# Substitutions at an antibody interface with a RelE/ParE family toxin

The target is a type II toxin-antitoxin system RelE/ParE family toxin from an unclassified Cenarchaeum.

Target sequence (residues cited without a prefix): MTSEVKWILVQSRQYEKHRKRYQHDQNVSKTLCERLKSLQDAKDPERLGDIKVGPLNGAYGTRLSKSVRLLFMVDRGAKIIRLLGIGDHKNVYHHD

Starting antibody Fv (heavy chain H: and light chain L:, each numbered sequentially): VH: QVQLLESGAELARPGASVKLSCKASGYTFTDYIMQWVRQRPGQGLEWIGAINPKSGVTRYSQKFKGKATLTADTSSSTASMQLSSLASEDSAVYYCARGFLTFQYWGQGTSVTVSS VL: DIQMTQSPSSLSASLGGKVTITCKANQDVDIDVAWYQHKPGKGPRLLIYYSSRLQSGISSRFSGSGSGRDYSFSISNLEPEDAATYYCLQTRYYPYTFGGGTKLEIK

Co-folded model of the target and the binder:
Amino acid sequence: MTSEVKWILVQSRQYEKHRKRYQHDQNVSKTLCERLKSLQDAKDPERLGDIKVGPLNGAYGTRLSKSVRLLFMVDRGAKIIRLLGIGDHKNVYHHD
Amino acid sequence: QVQLLESGAELARPGASVKLSCKASGYTFTDYIMQWVRQRPGQGLEWIGAINPKSGVTRYSQKFKGKATLTADTSSSTASMQLSSLASEDSAVYYCARGFLTFQYWGQGTSVTVSS
Amino acid sequence: DIQMTQSPSSLSASLGGKVTITCKANQDVDIDVAWYQHKPGKGPRLLIYYSSRLQSGISSRFSGSGSGRDYSFSISNLEPEDAATYYCLQTRYYPYTFGGGTKLEIK
Repeated sequence: MTSEVKWILVQSRQYEKHRKRYQHDQNVSKTLCERLKSLQDAKDPERLGDIKVGPLNGAYGTRLSKSVRLLFMVDRGAKIIRLLGIGDHKNVYHHD
Repeated sequence: QVQLLESGAELARPGASVKLSCKASGYTFTDYIMQWVRQRPGQGLEWIGAINPKSGVTRYSQKFKGKATLTADTSSSTASMQLSSLASEDSAVYYCARGFLTFQYWGQGTSVTVSS
Repeated sequence: DIQMTQSPSSLSASLGGKVTITCKANQDVDIDVAWYQHKPGKGPRLLIYYSSRLQSGISSRFSGSGSGRDYSFSISNLEPEDAATYYCLQTRYYPYTFGGGTKLEIK
């Protein structure tokens, strides 16, 4: 395959706070690294989400462990994956 | 190339309804959220609401609930906004814009004038 | 609702100069602030997104910074076409809310 356009990851401050909560969980941290690489290399990162969350069904979750998910949005116009948070699949963006 | 072409200017009487359209081209219509924004004369920009054209799910600013109704027709790649029970404060320029958190492409605007 | 207090409401500056516009949110909006240029008769134009990222095709004379509640936007080496009204927009919480705008005149 010739060149692939990689997605840029843009972290929220909320994501960084959540990531620190799991920094000592070896399984979550390893899986997170693998998921981030997969998201960056994907043609359609939305397909790596196993749930849709948030208003307008605009955010996605992908499992890091039995009870922990990475939450993200795909901003196709900017070619950016917006990292929203890590934890239970509750949505923390665009709260009503 | 991405284009959002909005419908022409509207002149309406109080109490009437108008339907504004935003025809999209140059991209896959169902892959992007469509936003609606207005500007009243001498005022700043106001967010009205958004629609996900794939699912039909909408979100509205509370100020515009009951005033604005957003729809999307995937067969014609057209997003629409109906404004009901028009009053003079509804006179404004109305924009559609493509994007979720970043509104990268905008229509040229549709002027709505409500006069008795 | 998030209130975005944009300052100043208007300013005048000379060609080749630099201006800075600010927006302050009444709550933490992370980095979810974008800056738009608006000229009469046209749709707004995205300049900066996610606080500091430059939109494709936009001059590097435009820049942004900030996080949390405090955001800044600057234009360097002012040119005549920079005369416009500029708006910040937060997209962290519904409803999305614009700042009040800053009308920039070039003298």

All structures and binding effects described here are computed predictions, not laboratory measurements.

## CDR-H3 and the light-chain loops

The first step combines H:F100H with L:R53Q, and the predicted hold on the target is looser. In CDR-H3, H:His100 keeps the phenylalanine's contacts with Gly58 and Met73 and adds Leu56, while L:Gln53 in CDR-L2 gives up the arginine's contact with Val10. A polar ring may suit this nonpolar patch less well, although either substitution could be responsible. The starting Fv remains the working design.

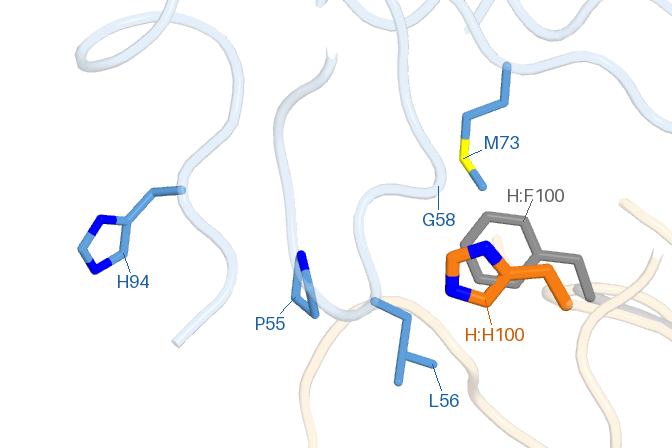
H:F100H near Leu56, Gly58 and Met73, with the old side chain gray, the new one orange and target residues blue. These views use one predicted model apiece and draw its polar contacts as dashes; the text counts only contacts that most of the models share.

With L:D32N and L:Y50G swapped in, the Fv is expected to be a far weaker binder. L:Asp32 in CDR-L1 forms a salt bridge with Arg82, and L:Tyr50 in CDR-L2 hydrogen-bonds to Asp75 while lying against Ile80 and Arg82. The variant cannot be placed reliably on the target, plausibly because glycine offers neither the ring nor the hydroxyl.

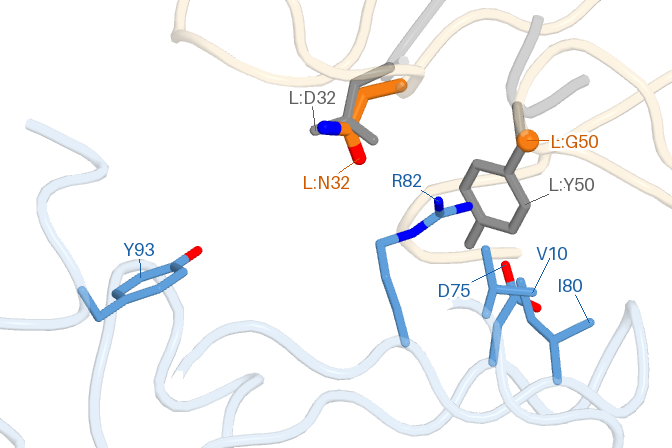
L:Y50G and L:D32N near Asp75, Ile80 and Arg82.

For L:I31L with L:R92D, modelled binding is much weaker than that of the working design. Originally, L:Ile31 rests against Arg82 and L:Arg92 in CDR-L3 hydrogen-bonds to Gln14. No dependable complex emerges, so the effects of altered branching and reversed charge remain unresolved.

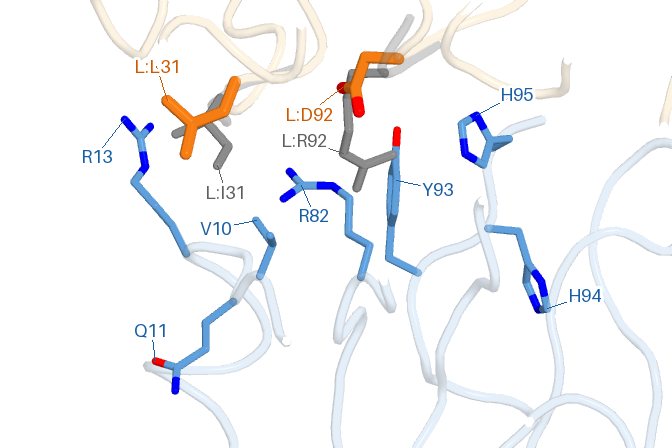
L:R92D and L:I31L near Arg13, Arg82 and His94.

Set against the working design, the variant carrying H:F100W and L:R92Y is predicted to bind more weakly. H:Trp100 still meets Gly58 and Met73, so its larger ring finds no new partner. L:Tyr92 trades the hydrogen bond to Gln14 for contact with His94. These contacts do not identify the cause.

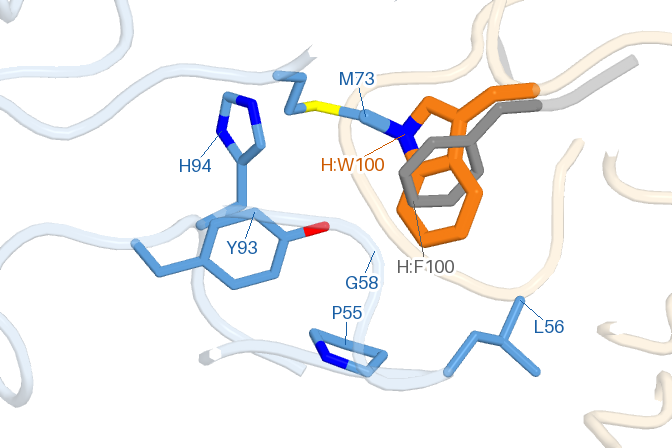
H:F100W near Gly58 and Met73.

H:L101F with L:I31M is far weaker in the prediction than the working design, which remains the starting Fv. H:Leu101 normally touches Met73, and L:Ile31 touches Arg82. Both replacements are hydrophobic, yet the binding arrangement becomes uncertain, suggesting that shape matters at one or both positions.

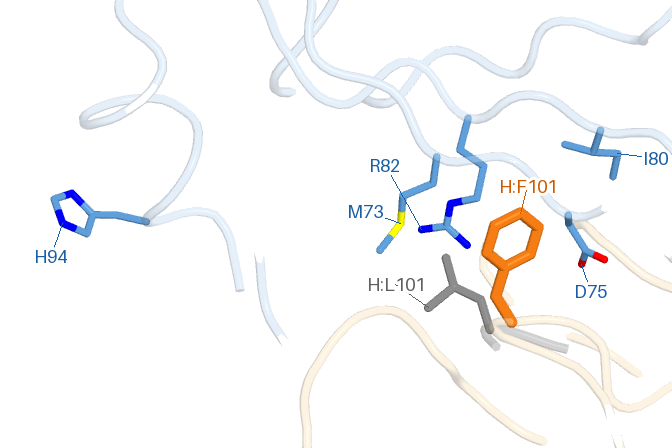
H:L101F near Met73, Asp75 and Arg82.

## CDR-H2 and the neighbouring loops

If H:R59Y and L:R92H are made, binding is likely to be better. In CDR-H2, H:Tyr59 gives up the arginine's salt bridge with Asp96 but covers Pro55 as well as Leu56, a nonpolar surface that should suit an aromatic ring. L:Tyr94 also reaches Leu56. L:His92 loses the bond to Gln14 and has no consistent partner. Neither substitution is tested alone, and both enter the working design.

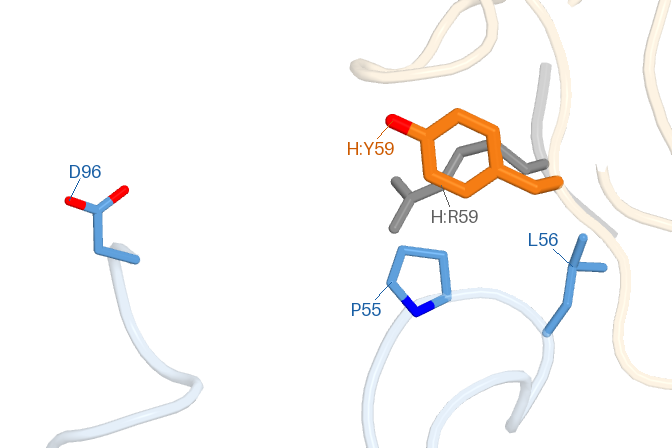
H:R59Y near Pro55, Leu56 and Asp96.

The next step pairs the reversion H:Y59R with L:D32E, leaving the computed hold about the same. H:Arg59 recovers the Asp96 salt bridge while touching Pro55 and Leu56, and the longer L:Glu32 retains the salt bridge to Arg82. Tyrosine may therefore be dispensable at H:59, unless the glutamate offsets its loss. The working design is unchanged.

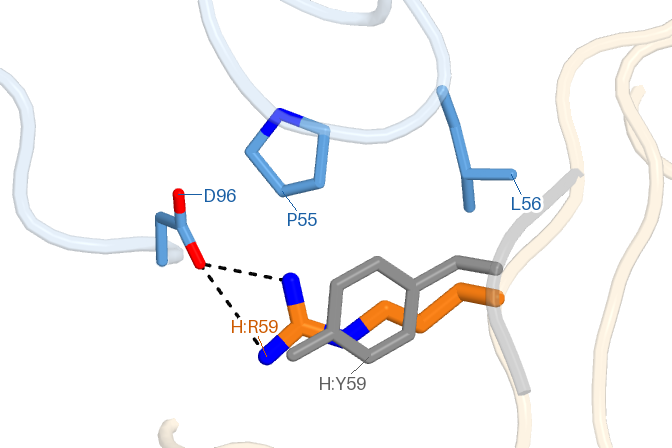
H:Y59R near Pro55, Leu56 and Asp96.

Introducing H:N52P and H:F100S yields a much weaker binder in the model. H:Pro52 cannot donate the hydrogen bond that asparagine makes to the Leu56 backbone, and it only grazes Asn57. The small H:Ser100 leaves Gly58 and Met73, merely brushing Val74 and Asp75. H:Val57, H:Tyr59 and L:Tyr94 all lose Leu56, suggesting that the grip on this target loop loosens as a whole.

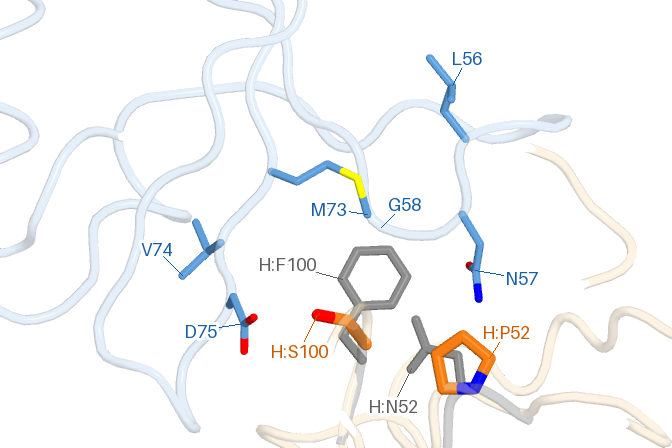
H:F100S and H:N52P near Leu56, Asn57, Gly58 and Met73.

With H:L101I and L:Y50R, predicted binding falls far below that of the working design, and no reliable placement is found. H:Leu101 lies only lightly against Met73, Asp75 and Arg82 beforehand, whereas L:Tyr50 bonds to Asp75 and covers Ile80 and Arg82. Arginine would bring positive charge beside Arg82, although the branching of isoleucine may also interfere.

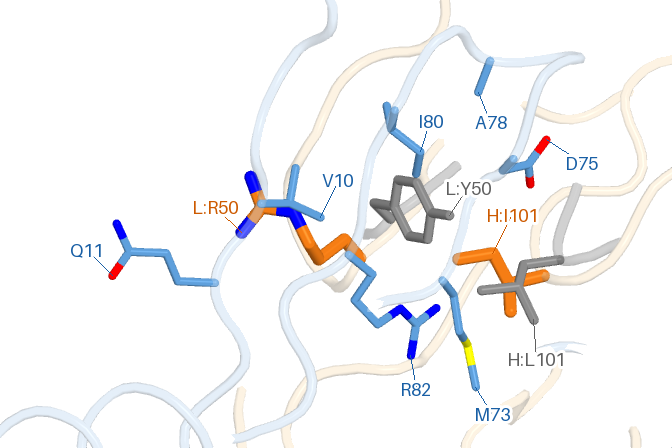
L:Y50R and H:L101I near Met73, Asp75, Ile80 and Arg82.

## The edges of the interface

Compared with the working design, the variant with H:Q104N and L:Y94L is predicted to bind more tightly. The shorter H:Asn104 in CDR-H3 loses the hydrogen bond to the Gly77 backbone and only skims that residue. L:Leu94 in CDR-L3 keeps the tyrosine's contacts with Pro55 and Leu56, as befits a nonpolar side chain, and H:Asp31 gains contact with Arg76. These changes do not clearly explain the gain. Both substitutions are carried forward.

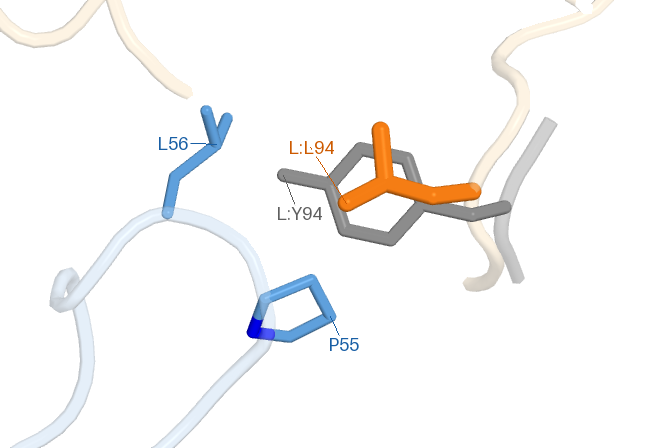
L:Y94L near Pro55 and Leu56.

H:Y32D with H:V57D is roughly equivalent to the working design in computed binding and is not retained. In CDR-H1, tyrosine leans on Arg76, whereas H:Asp32 is scarcely in reach of Arg76 and Gly77 and forms no salt bridge. H:Asp57 touches Leu56 as valine does. Both positions appear fairly tolerant of a short acidic residue.

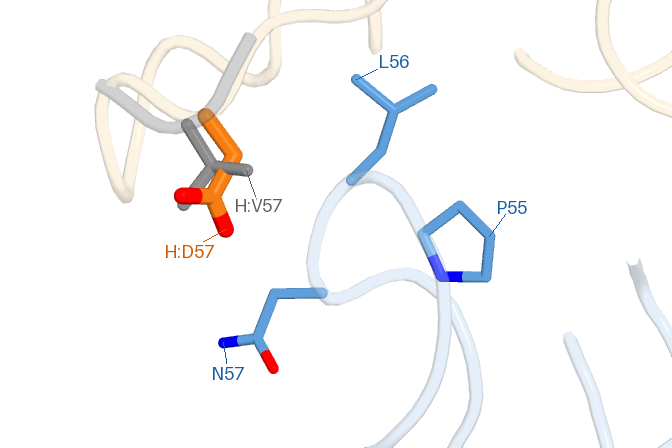
H:V57D near Pro55, Leu56 and Asn57.

If L:D30V and L:L94G are made, binding is expected to be far poorer. L:Asp30 in CDR-L1 touches Ser12, hydrogen-bonds to the Arg13 backbone and pairs with Arg82. Valine cannot supply those polar bonds, and glycine has no side chain to cover Pro55 and Leu56. Either loss might explain why the variant has no well-defined position on the target.

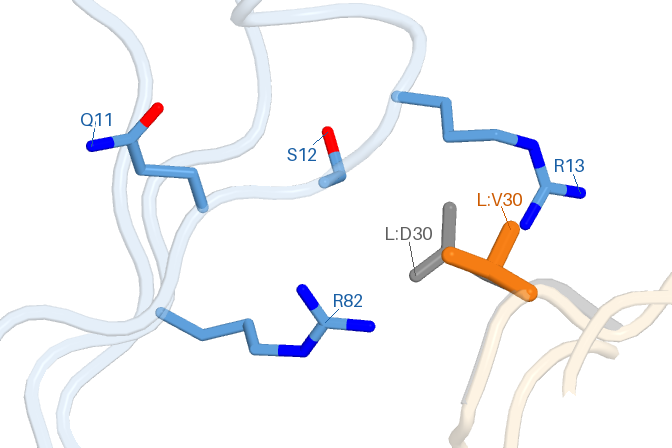
L:D30V near Ser12, Arg13 and Arg82, with the variant laid onto the earlier design's pose.

## Contacts around Asp75, Arg76 and Arg82

Combining H:F100H with H:T102Y makes the predicted hold much looser. H:His100 again keeps Gly58 and Met73, and H:Tyr102 hydrogen-bonds to Asp75 as threonine does. However, H:Asp31 and H:Tyr32 lose Arg76, and H:Tyr59 loses Pro55, even as the light chain gains contacts near Val10 and Arg13. The bulky tyrosine may displace the heavy chain, adding to any cost of histidine.

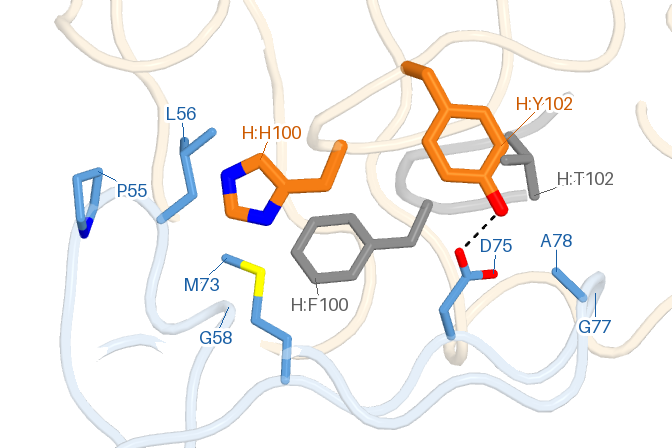
H:F100H and H:T102Y near Gly58, Met73 and Asp75.

With H:Y32K and H:T102S, the Fv is modelled as a far weaker binder whose placement is uncertain. Lysine puts a positive charge where tyrosine meets Arg76, and repulsion would fit the earlier tolerance of aspartate. Serine keeps a hydroxyl that could bond to Asp75 but lacks threonine's methyl group, so it may also contribute.

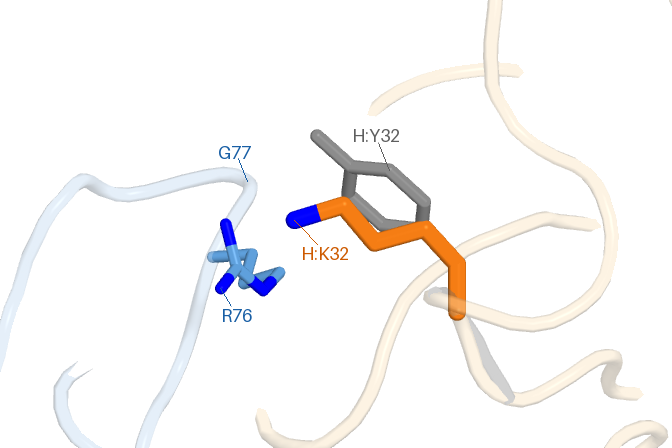
H:Y32K near Arg76 and Gly77, with the variant laid onto the earlier design's pose.

For H:V57A with L:D32V, predicted binding is stronger than that of the working design. H:Ala57 still touches Leu56, while L:Val32 replaces the salt bridge to Arg82 with nonpolar contact. H:Leu101 and H:Thr102 gain backbone hydrogen bonds to Asp75, suggesting that CDR-H3 settles more closely, although the substitution responsible is unknown. The loss of charge at L:32 is evidently tolerable here, which points toward L:Y50G as the likelier problem in the second step. Both substitutions are kept.

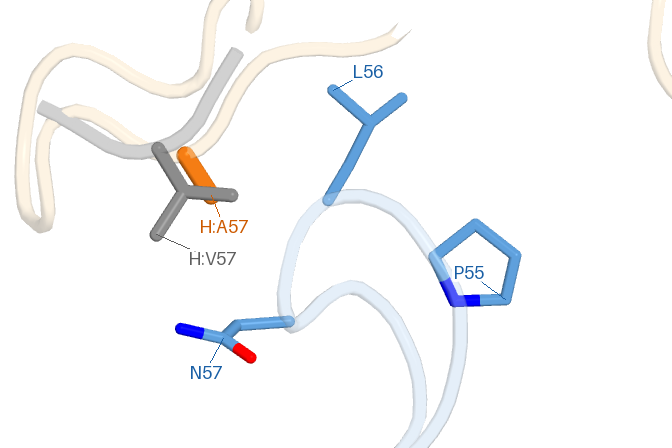
H:V57A near Pro55, Leu56 and Asn57.

## The interface as a whole

The best design carries H:V57A, H:R59Y, H:Q104N, L:D32V, L:R92H and L:Y94L, and is predicted to bind far better than the starting Fv. In its confidently modelled interface, L:His92 hydrogen-bonds to Arg82 and His95, and H:Asn104 bonds to the Gly77 backbone.

Final sequence: VH: QVQLLESGAELARPGASVKLSCKASGYTFTDYIMQWVRQRPGQGLEWIGAINPKSGATYYSQKFKGKATLTADTSSSTASMQLSSLASEDSAVYYCARGFLTFNYWGQGTSVTVSS VL: DIQMTQSPSSLSASLGGKVTITCKANQDVDIVVAWYQHKPGKGPRLLIYYSSRLQSGISSRFSGSGSGRDYSFSISNLEPEDAATYYCLQTHYLPYTFGGGTKLEIK

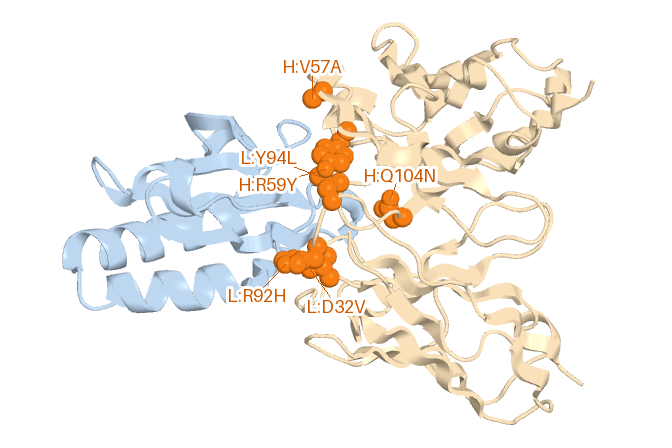
The whole final complex, with the target pale blue, the binder pale orange and side chains that differ from the start as orange spheres.

Because every step pairs substitutions, preferences at single positions remain inferences. Around Pro55 and Leu56, the predictions favor largely nonpolar cover from H:Ile33, H:Ala57, H:Tyr59 and L:Leu94, with H:Asn52 bonding to the target backbone. Over Gly58 and Met73 they favor H:Phe100 beside H:Leu101. Asp75 is best served by hydrogen-bond donors, namely the CDR-H3 backbone and the hydroxyls of H:Thr102 and L:Tyr50, whose ring also covers Ile80. Near Arg13 and Arg82, the favored arrangement keeps the acidic L:Asp28 and L:Asp30, together with L:Ile31, a small hydrophobic residue at L:32 and histidine at L:92.

The predictions argue against positive charge facing Arg76 or Arg82, glycine at L:50 or L:94, proline at H:52, and changes of size or shape at H:100 to H:102. The salt bridges made by H:59 and L:32, by contrast, appear expendable.